# Side-chain swaps in a minibinder against an MHC class I-like protein

The target is an MHC class I-like antigen recognition-like domain-containing protein from Cyprinoidei.

Target sequence: MHILIFILHRLNTTYTGKNGQTTPGSPECSTVTTLDGQQIDYYDSEIKKLIPKQDWMKKFASTETWKDYTEITEQVQQINKLNIPAIMQQFNQSHGVHTYQRMYGCEWDDETGDSRGFDEYSYDGESFISLDRKKIRYNTSVPQAQPTVMKWNNDKGQLDILKQYYRYDCVYWLKELVHFYKASFEKTGKVPELTGQSLTVPTQKTENDTKSEGKLRTG

Starting binder sequence: NKELDELEKKLKKEVEGFQKRAAKEIKELQEEKKENEKIEDKKEKKEAEEKRLERIIELMIEIIIMKMIHMPFMMALKQARHLLNQ

Here is the predicted structure of the unmutated complex.
Amino acid sequence: MHILIFILHRLNTTYTGKNGQTTPGSPECSTVTTLDGQQIDYYDSEIKKLIPKQDWMKKFASTETWKDYTEITEQVQQINKLNIPAIMQQFNQSHGVHTYQRMYGCEWDDETGDSRGFDEYSYDGESFISLDRKKIRYNTSVPQAQPTVMKWNNDKGQLDILKQYYRYDCVYWLKELVHFYKASFEKTGKVPELTGQSLTVPTQKTENDTKSEGKLRTG
Amino acid sequence: NKELDELEKKLKKEVEGFQKRAAKEIKELQEEKKENEKIEDKKEKKEAEEKRLERIIELMIEIIIMKMIHMPFMMALKQARHLLNQ
Repeated sequence: MHILIFILHRLNTTYTGKNGQTTPGSPECSTVTTLDGQQIDYYDSEIKKLIPKQDWMKKFASTETWKDYTEITEQVQQINKLNIPAIMQQFNQSHGVHTYQRMYGCEWDDETGDSRGFDEYSYDGESFISLDRKKIRYNTSVPQAQPTVMKWNNDKGQLDILKQYYRYDCVYWLKELVHFYKASFEKTGKVPELTGQSLTVPTQKTENDTKSEGKLRTG
Repeated sequence: NKELDELEKKLKKEVEGFQKRAAKEIKELQEEKKENEKIEDKKEKKEAEEKRLERIIELMIEIIIMKMIHMPFMMALKQARHLLNQ
């Protein structure tokens, strides 16, 4: 009898950013990643360091991969800082401190096999743009966001990335992460198969770059 | 747009660097399997293979981490370009 066995698995990354000055303890930018409601890592612009929040994550803090992860996190925050003035202009706002948030990830119901992605954008605490799970397109109920949603939905390359990530990749990685998380606690020792797809990252680069990646097969 | 171009260049370089490091490590792990099979002492062979398998698990987690962040970064770049190019 284990009432904690059948929970909805959820991988969630939340970015929060502001334009302008902040007070100590209220960083300009932060990012939180959670797995099943527990933080696995944390970053903010005051500490400028990506902090692992789980024992099984801490061993990675000294790796080159963690350094890359930290740099990418900082770069994403730079991108999001550029978004705030553009959104202010869409709302005809010229002053003030405004908050921009993005919450994204995926869910997987271990019992039913159902899965879904999510991508939610908020501006000043209000939902601004969200992903339609079925059509894999953005929508909005905020008139000021309609031109933005139109441009995002007309970018075929972006829609292809969204479909690949939210229909397939995110859930695949969530399942793998849950597997490794359980293995870390249960010490099962089983080694998953590594393949060339494990190394590929969708980019705007040519197909030849993707084909030059190594493959791994274990077992 | 210049700022976004610089960030995109950084991302591509970091992705390529990670892919090369991971591919090199995968190859080394495959060679270690062959070297471990040559070890005659059963205890040493078992210990060497256990270390190799631990590294495979760690590399898989590193790959998952990078996969979970690269695609959302590419999305953020494309989305920002659309916002800025009103």

All structures and affinities here are computational predictions, not measurements.

## I26->F and E62->H

With I26->F and E62->H, predicted affinity is much lower than for the starting binder. F26 adds contact with target L194, while H62 stays against target F60 and T65 but loses glutamate's hydrogen bond to T65. That loss may matter, although neither swap is tested alone.

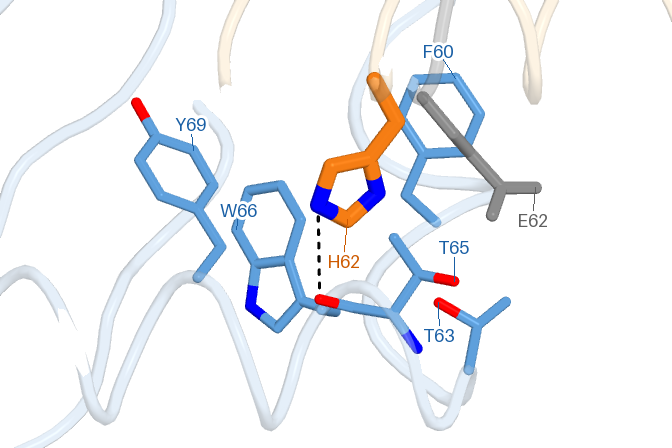
E62->H near target F60, T65 and W66, with the old side chain gray, the new one orange and target residues blue. The close-ups each come from a single predicted structure, whose polar contacts are dashed; some don't hold up in repeat predictions, and the text doesn't count them.

## E16->Q and I63->Q

Pairing E16->Q with I63->Q in the starting binder lowers predicted affinity. Position 16 has no stable target contact before or after. Q63 keeps isoleucine's contact with target L199 and hydrogen-bonds to the T200 backbone, perhaps too little to repay placing a polar amide against leucine.

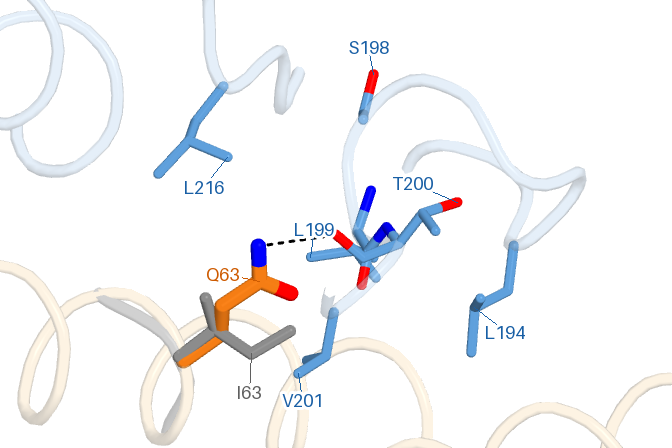
I63->Q beside target L199 and T200.

## I61->Q

The single swap I61->Q gives much lower predicted affinity. Isoleucine lies against target F60 and F180, whereas the glutamine variant cannot be placed reliably on the target. These aromatic rings probably need a hydrophobic partner.

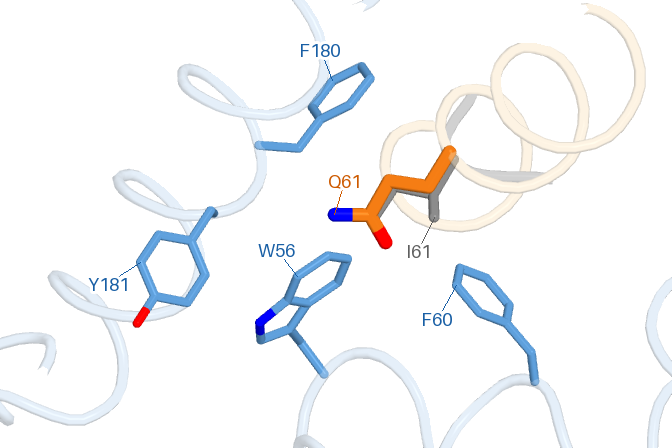
I61->Q with target F60 and F180.

## F18->R, E62->H, K78->M and Q79->M

Predicted affinity is far lower with F18->R, E62->H, K78->M and Q79->M, and the binding arrangement becomes uncertain. Originally, F18 and E62 meet target T65, K78 pairs with target D155, and Q79 hydrogen-bonds to target Y121, Y138 and Q158. Methionines cannot replace those polar links, though any of the swaps could contribute.

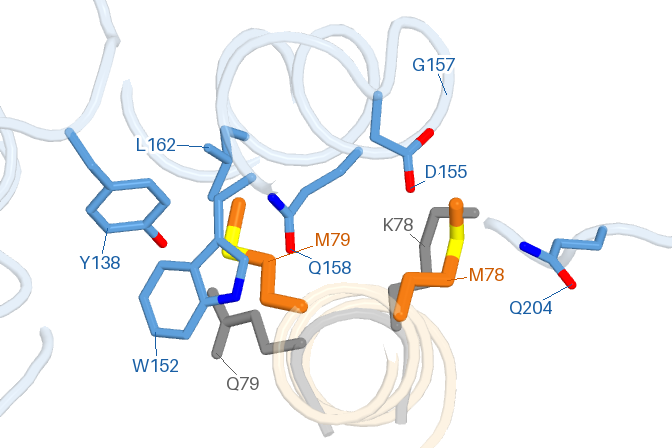
Q79->M and K78->M near target Y138, D155 and Q158, with the variant superimposed on the earlier design's pose.

## Q79->L

Q79->L alone makes predicted affinity much lower. Leucine still touches target Y121 and W152 but cannot form glutamine's hydrogen bonds to Y121, Y138 and Q158. The site appears to reward polar bonding beyond simply being filled.

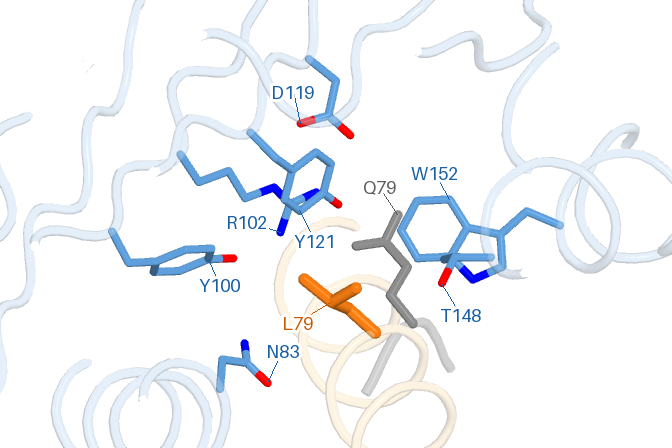
Q79->L among target N83, Y100, Y121 and W152.

## I64->H

I64->H lowers predicted affinity, so the starting binder remains the best design so far. Isoleucine nestles against W173, E176, L177 and F180 on a target helix, while histidine reaches only Y172 and W173. Its flat, more polar ring probably fits this largely hydrophobic surface less well.

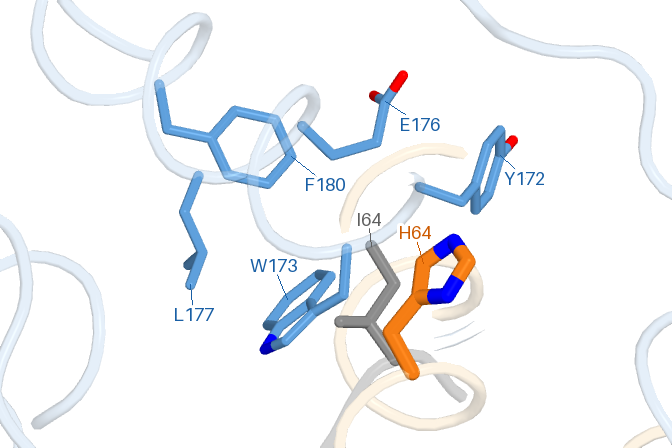
I64->H beside target Y172, W173, L177 and F180.

## I56->Q and M60->R

Predicted affinity is higher with I56->Q and M60->R, and both are carried forward. Where I56 only grazes a target loop, Q56 hydrogen-bonds to its backbone at P192 and L194. R60 retains methionine's contacts with target F180 and L194, adding a salt bridge to E176 and a hydrogen bond to the P192 backbone. Together, the swaps plausibly secure the loop.

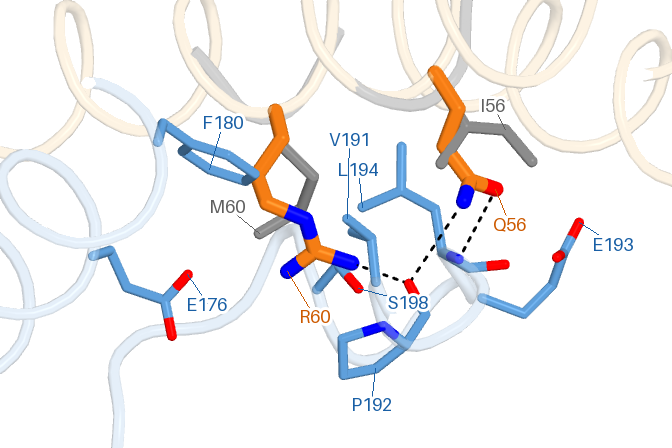
M60->R and I56->Q with target E176, P192 and L194.

## A22->M, I64->A, I65->V and L83->K

Combining A22->M, I64->A, I65->V and L83->K leaves predicted affinity far lower than in the best design so far. M22 and V65 preserve contacts with target L199 and Y69, respectively. However, A64 touches only target L177, and K83 gives up target T148 and W152 while hydrogen-bonding to N83. Reduced hydrophobic packing is a likely cause.

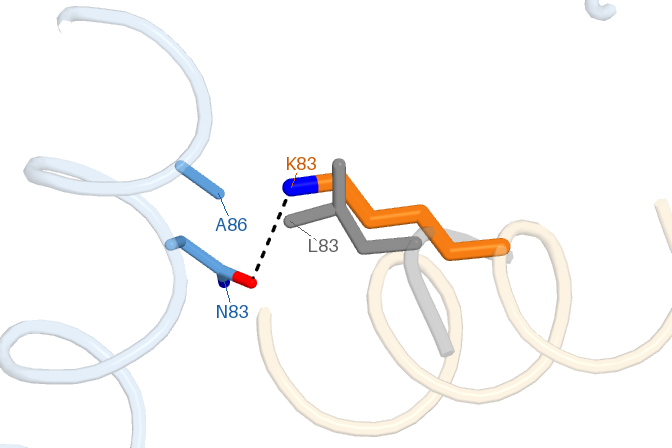
L83->K near target N83 and A86, with the old binder superimposed on the new pose.

## H82->R

Lower predicted affinity follows H82->R. Histidine rests against target K151 and W152 and hydrogen-bonds to D155, whereas arginine engages only D155, through a salt bridge. Binder K78 loses its own bridge to D155, suggesting that the two positive side chains compete.

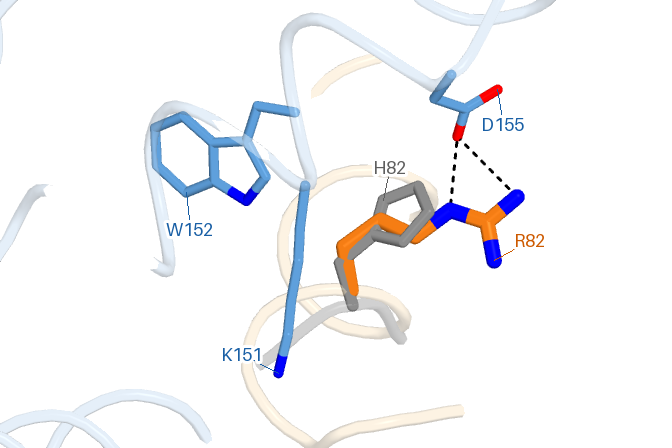
H82->R beside target K151, W152 and D155.

## Q56->N, R60->Y, E62->Q and Q79->K

The variant carrying Q56->N, R60->Y, E62->Q and Q79->K has much lower predicted affinity. N56 keeps the bonds to the target loop, but Y60 lacks the bridge to target E176 and Q62 the hydrogen bond to target T65. K79 still bonds to target Y138, but not to Y121, W152 or Q158. These polar losses may add up.

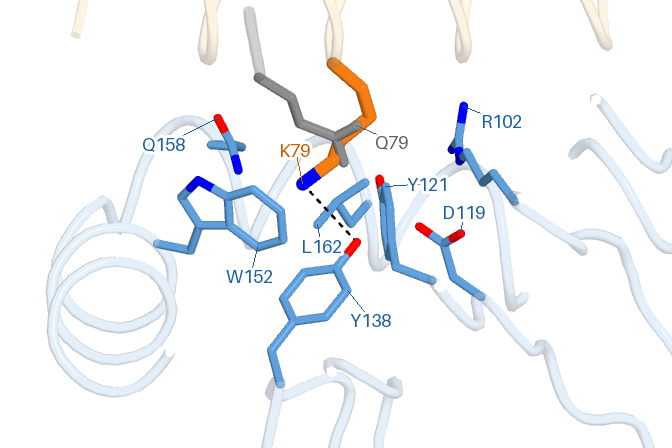
Q79->K among target Y121, Y138, W152 and Q158.

## E14->I

E14->I yields higher predicted affinity and joins the best design so far. Glutamate hydrogen-bonds to target Q75 but sits near the negative charges of D68 and E71. Isoleucine instead lies against target D68 and I72. Relief of repulsion, with added packing, probably outweighs the lost bond.

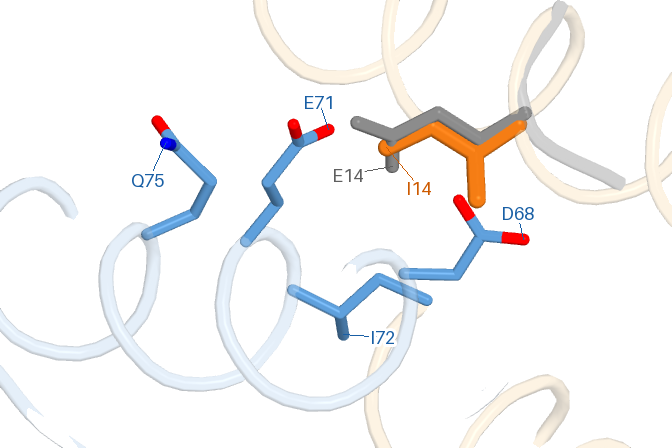
E14->I facing target D68, E71, I72 and Q75.

## R21->N

With R21->N, predicted affinity is lower. Arginine touches target E64 and forms a salt bridge with D68, while the shorter, neutral asparagine makes no lasting contact. This acidic patch seems to favor reach and positive charge.

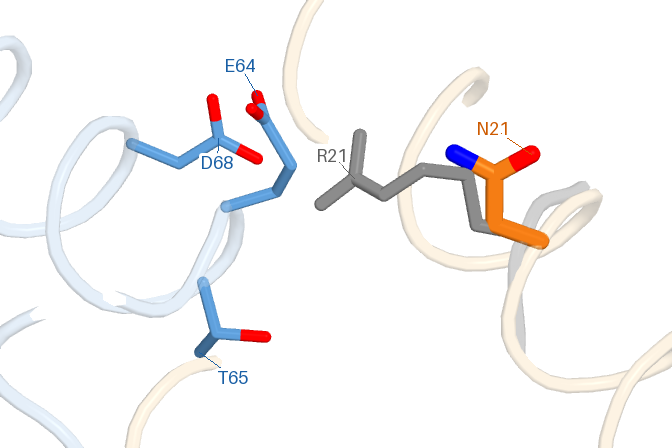
R21->N near target E64, T65 and D68.

## L11->H, Q19->N, E58->K and R60->Y

Together, L11->H, Q19->N, E58->K and R60->Y give higher predicted affinity, and all are retained. H11 keeps leucine's contact with target I72 and adds a hydrogen bond to Q75. N19 settles against target L199, and K58 gains a bond to the backbone of target K59. Y60 trades arginine's salt bridge for hydrogen bonds to target Y172 and E176.

No swap can be credited alone. Y60 also appears in an earlier, poorer variant without these bonds, so its value may depend on context.

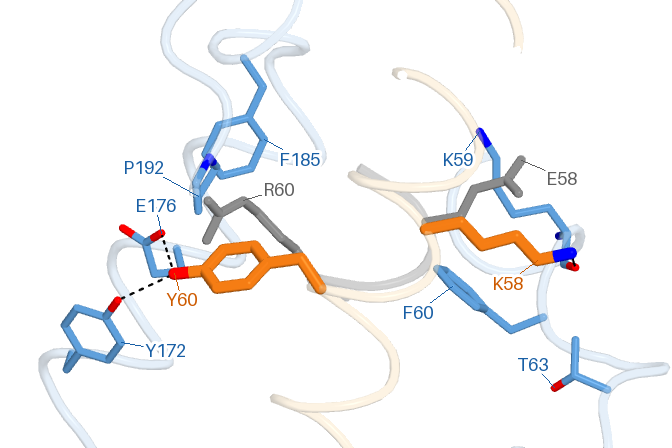
R60->Y and E58->K with target K59, F60, Y172 and E176.

## I65->M and K78->R

Predicted affinity is essentially unchanged by I65->M and K78->R, and neither is kept. M65 extends beyond target Y69 to F60 and W66, while R78 preserves the salt bridge to target D155. Packing lost elsewhere, including binder I64 against target L177, may offset the additions.

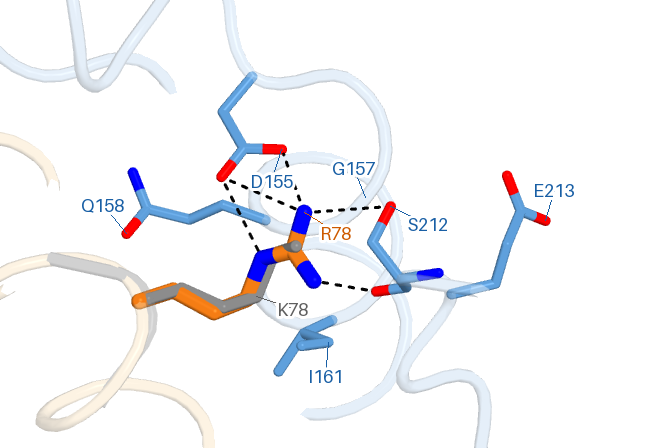
K78->R beside target D155, G157 and Q158.

## A22->M, M66->R, Q79->L and H82->E

A22->M, M66->R, Q79->L and H82->E jointly lower predicted affinity. M22 reaches target L199, R66 shifts from target T65 and D68 to I72, and E82 exchanges a hydrogen bond to target D155 for a salt bridge with K151. L79 again forfeits glutamine's hydrogen bonds, a likely liability given its effect alone.

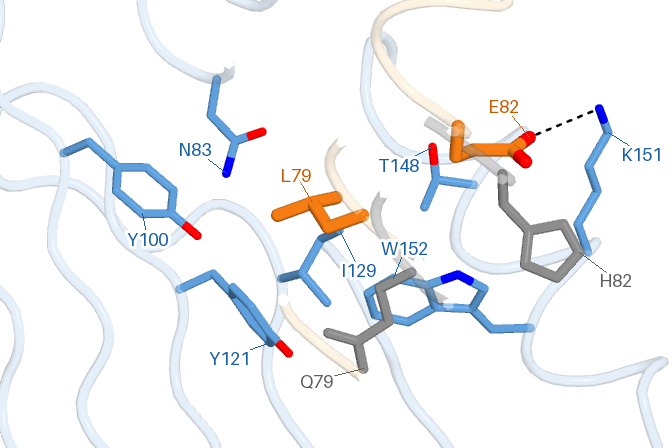
Q79->L and H82->E near target Y121, K151 and W152.

## F18->I, Q30->N, A80->H and H82->Q

Predicted affinity comes out lower with F18->I, Q30->N, A80->H and H82->Q. Position 18 moves from target T65 to D68 and V201, and N30 loses a marginal contact. H80 gains a hydrogen bond to target N83, while Q82 keeps the bond to target D155 but leaves K151. Binder E3 and L4 also lose target L82. These mixed changes identify no single cause.

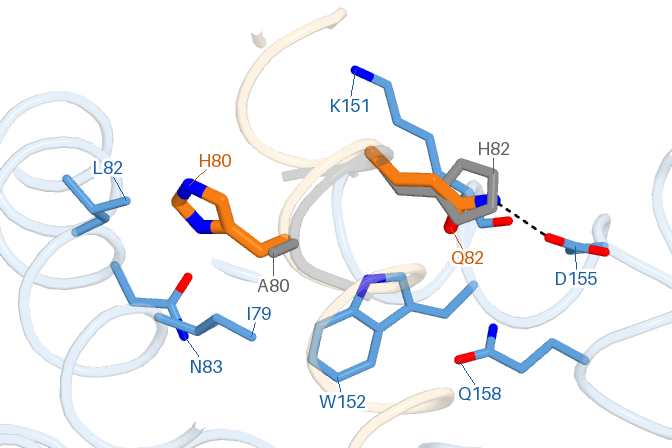
H82->Q and A80->H with target L82, N83, W152 and D155.

## K10->L, I14->A, V15->I and I61->W

The swaps K10->L, I14->A, V15->I and I61->W result in lower predicted affinity. Position 10 remains peripheral and I15 meets target V201, but A14 gives up most of isoleucine's packing. W61 keeps its predecessor's partners, while binder I57 loses target F180 and F185. A gap at position 14 or crowding by tryptophan could be responsible.

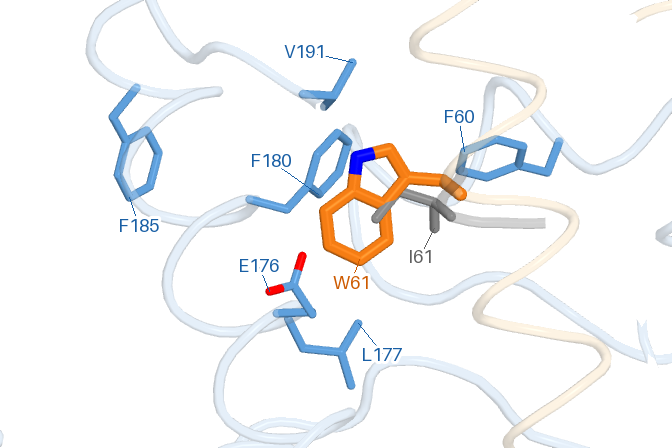
I61->W among target F60, E176, L177 and F180.

## The design with L11->H, E14->I, Q19->N, I56->Q, E58->K and M60->Y

The best design overall carries these six swaps, with much higher predicted affinity than the starting binder and a confidently modelled interface.

Final binder sequence: NKELDELEKKHKKIVEGFNKRAAKEIKELQEEKKENEKIEDKKEKKEAEEKRLERQIKLYIEIIIMKMIHMPFMMALKQARHLLNQ

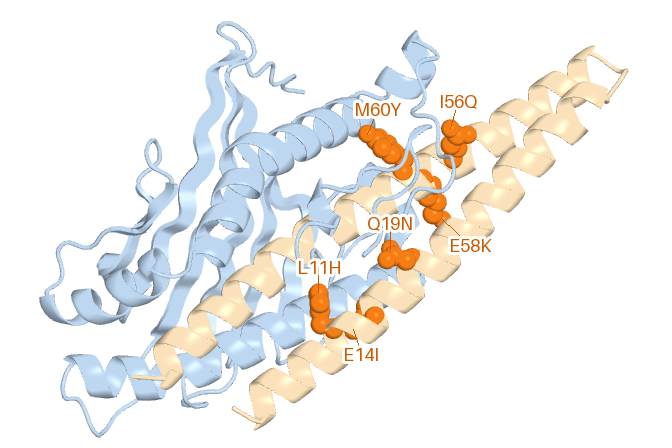
The final complex, with the target pale blue, the binder pale orange and side chains that differ from the start as orange spheres.

The predictions favor a hydrophobic face on the binder's second helix, with I61 against target F60 and F180, and I64 against target W173 and L177. Polar contacts flank this face. On one side, Q79 hydrogen-bonds to target Y121, Y138 and Q158, while H82 and a positive residue at 78 share target D155. On the other, Q56 and arginine or tyrosine at 60 engage the target's P192 loop and E176, although their support comes only from combined swaps.

On the first helix, the acidic patch around target D68 favors an uncharged, hydrophobic residue at 14 and a long, positive one at 21. The predictions argue against negative charge at 14, polar replacements at 61 or 64, a hydrophobic residue at 79, and an arginine at 82 beside K78.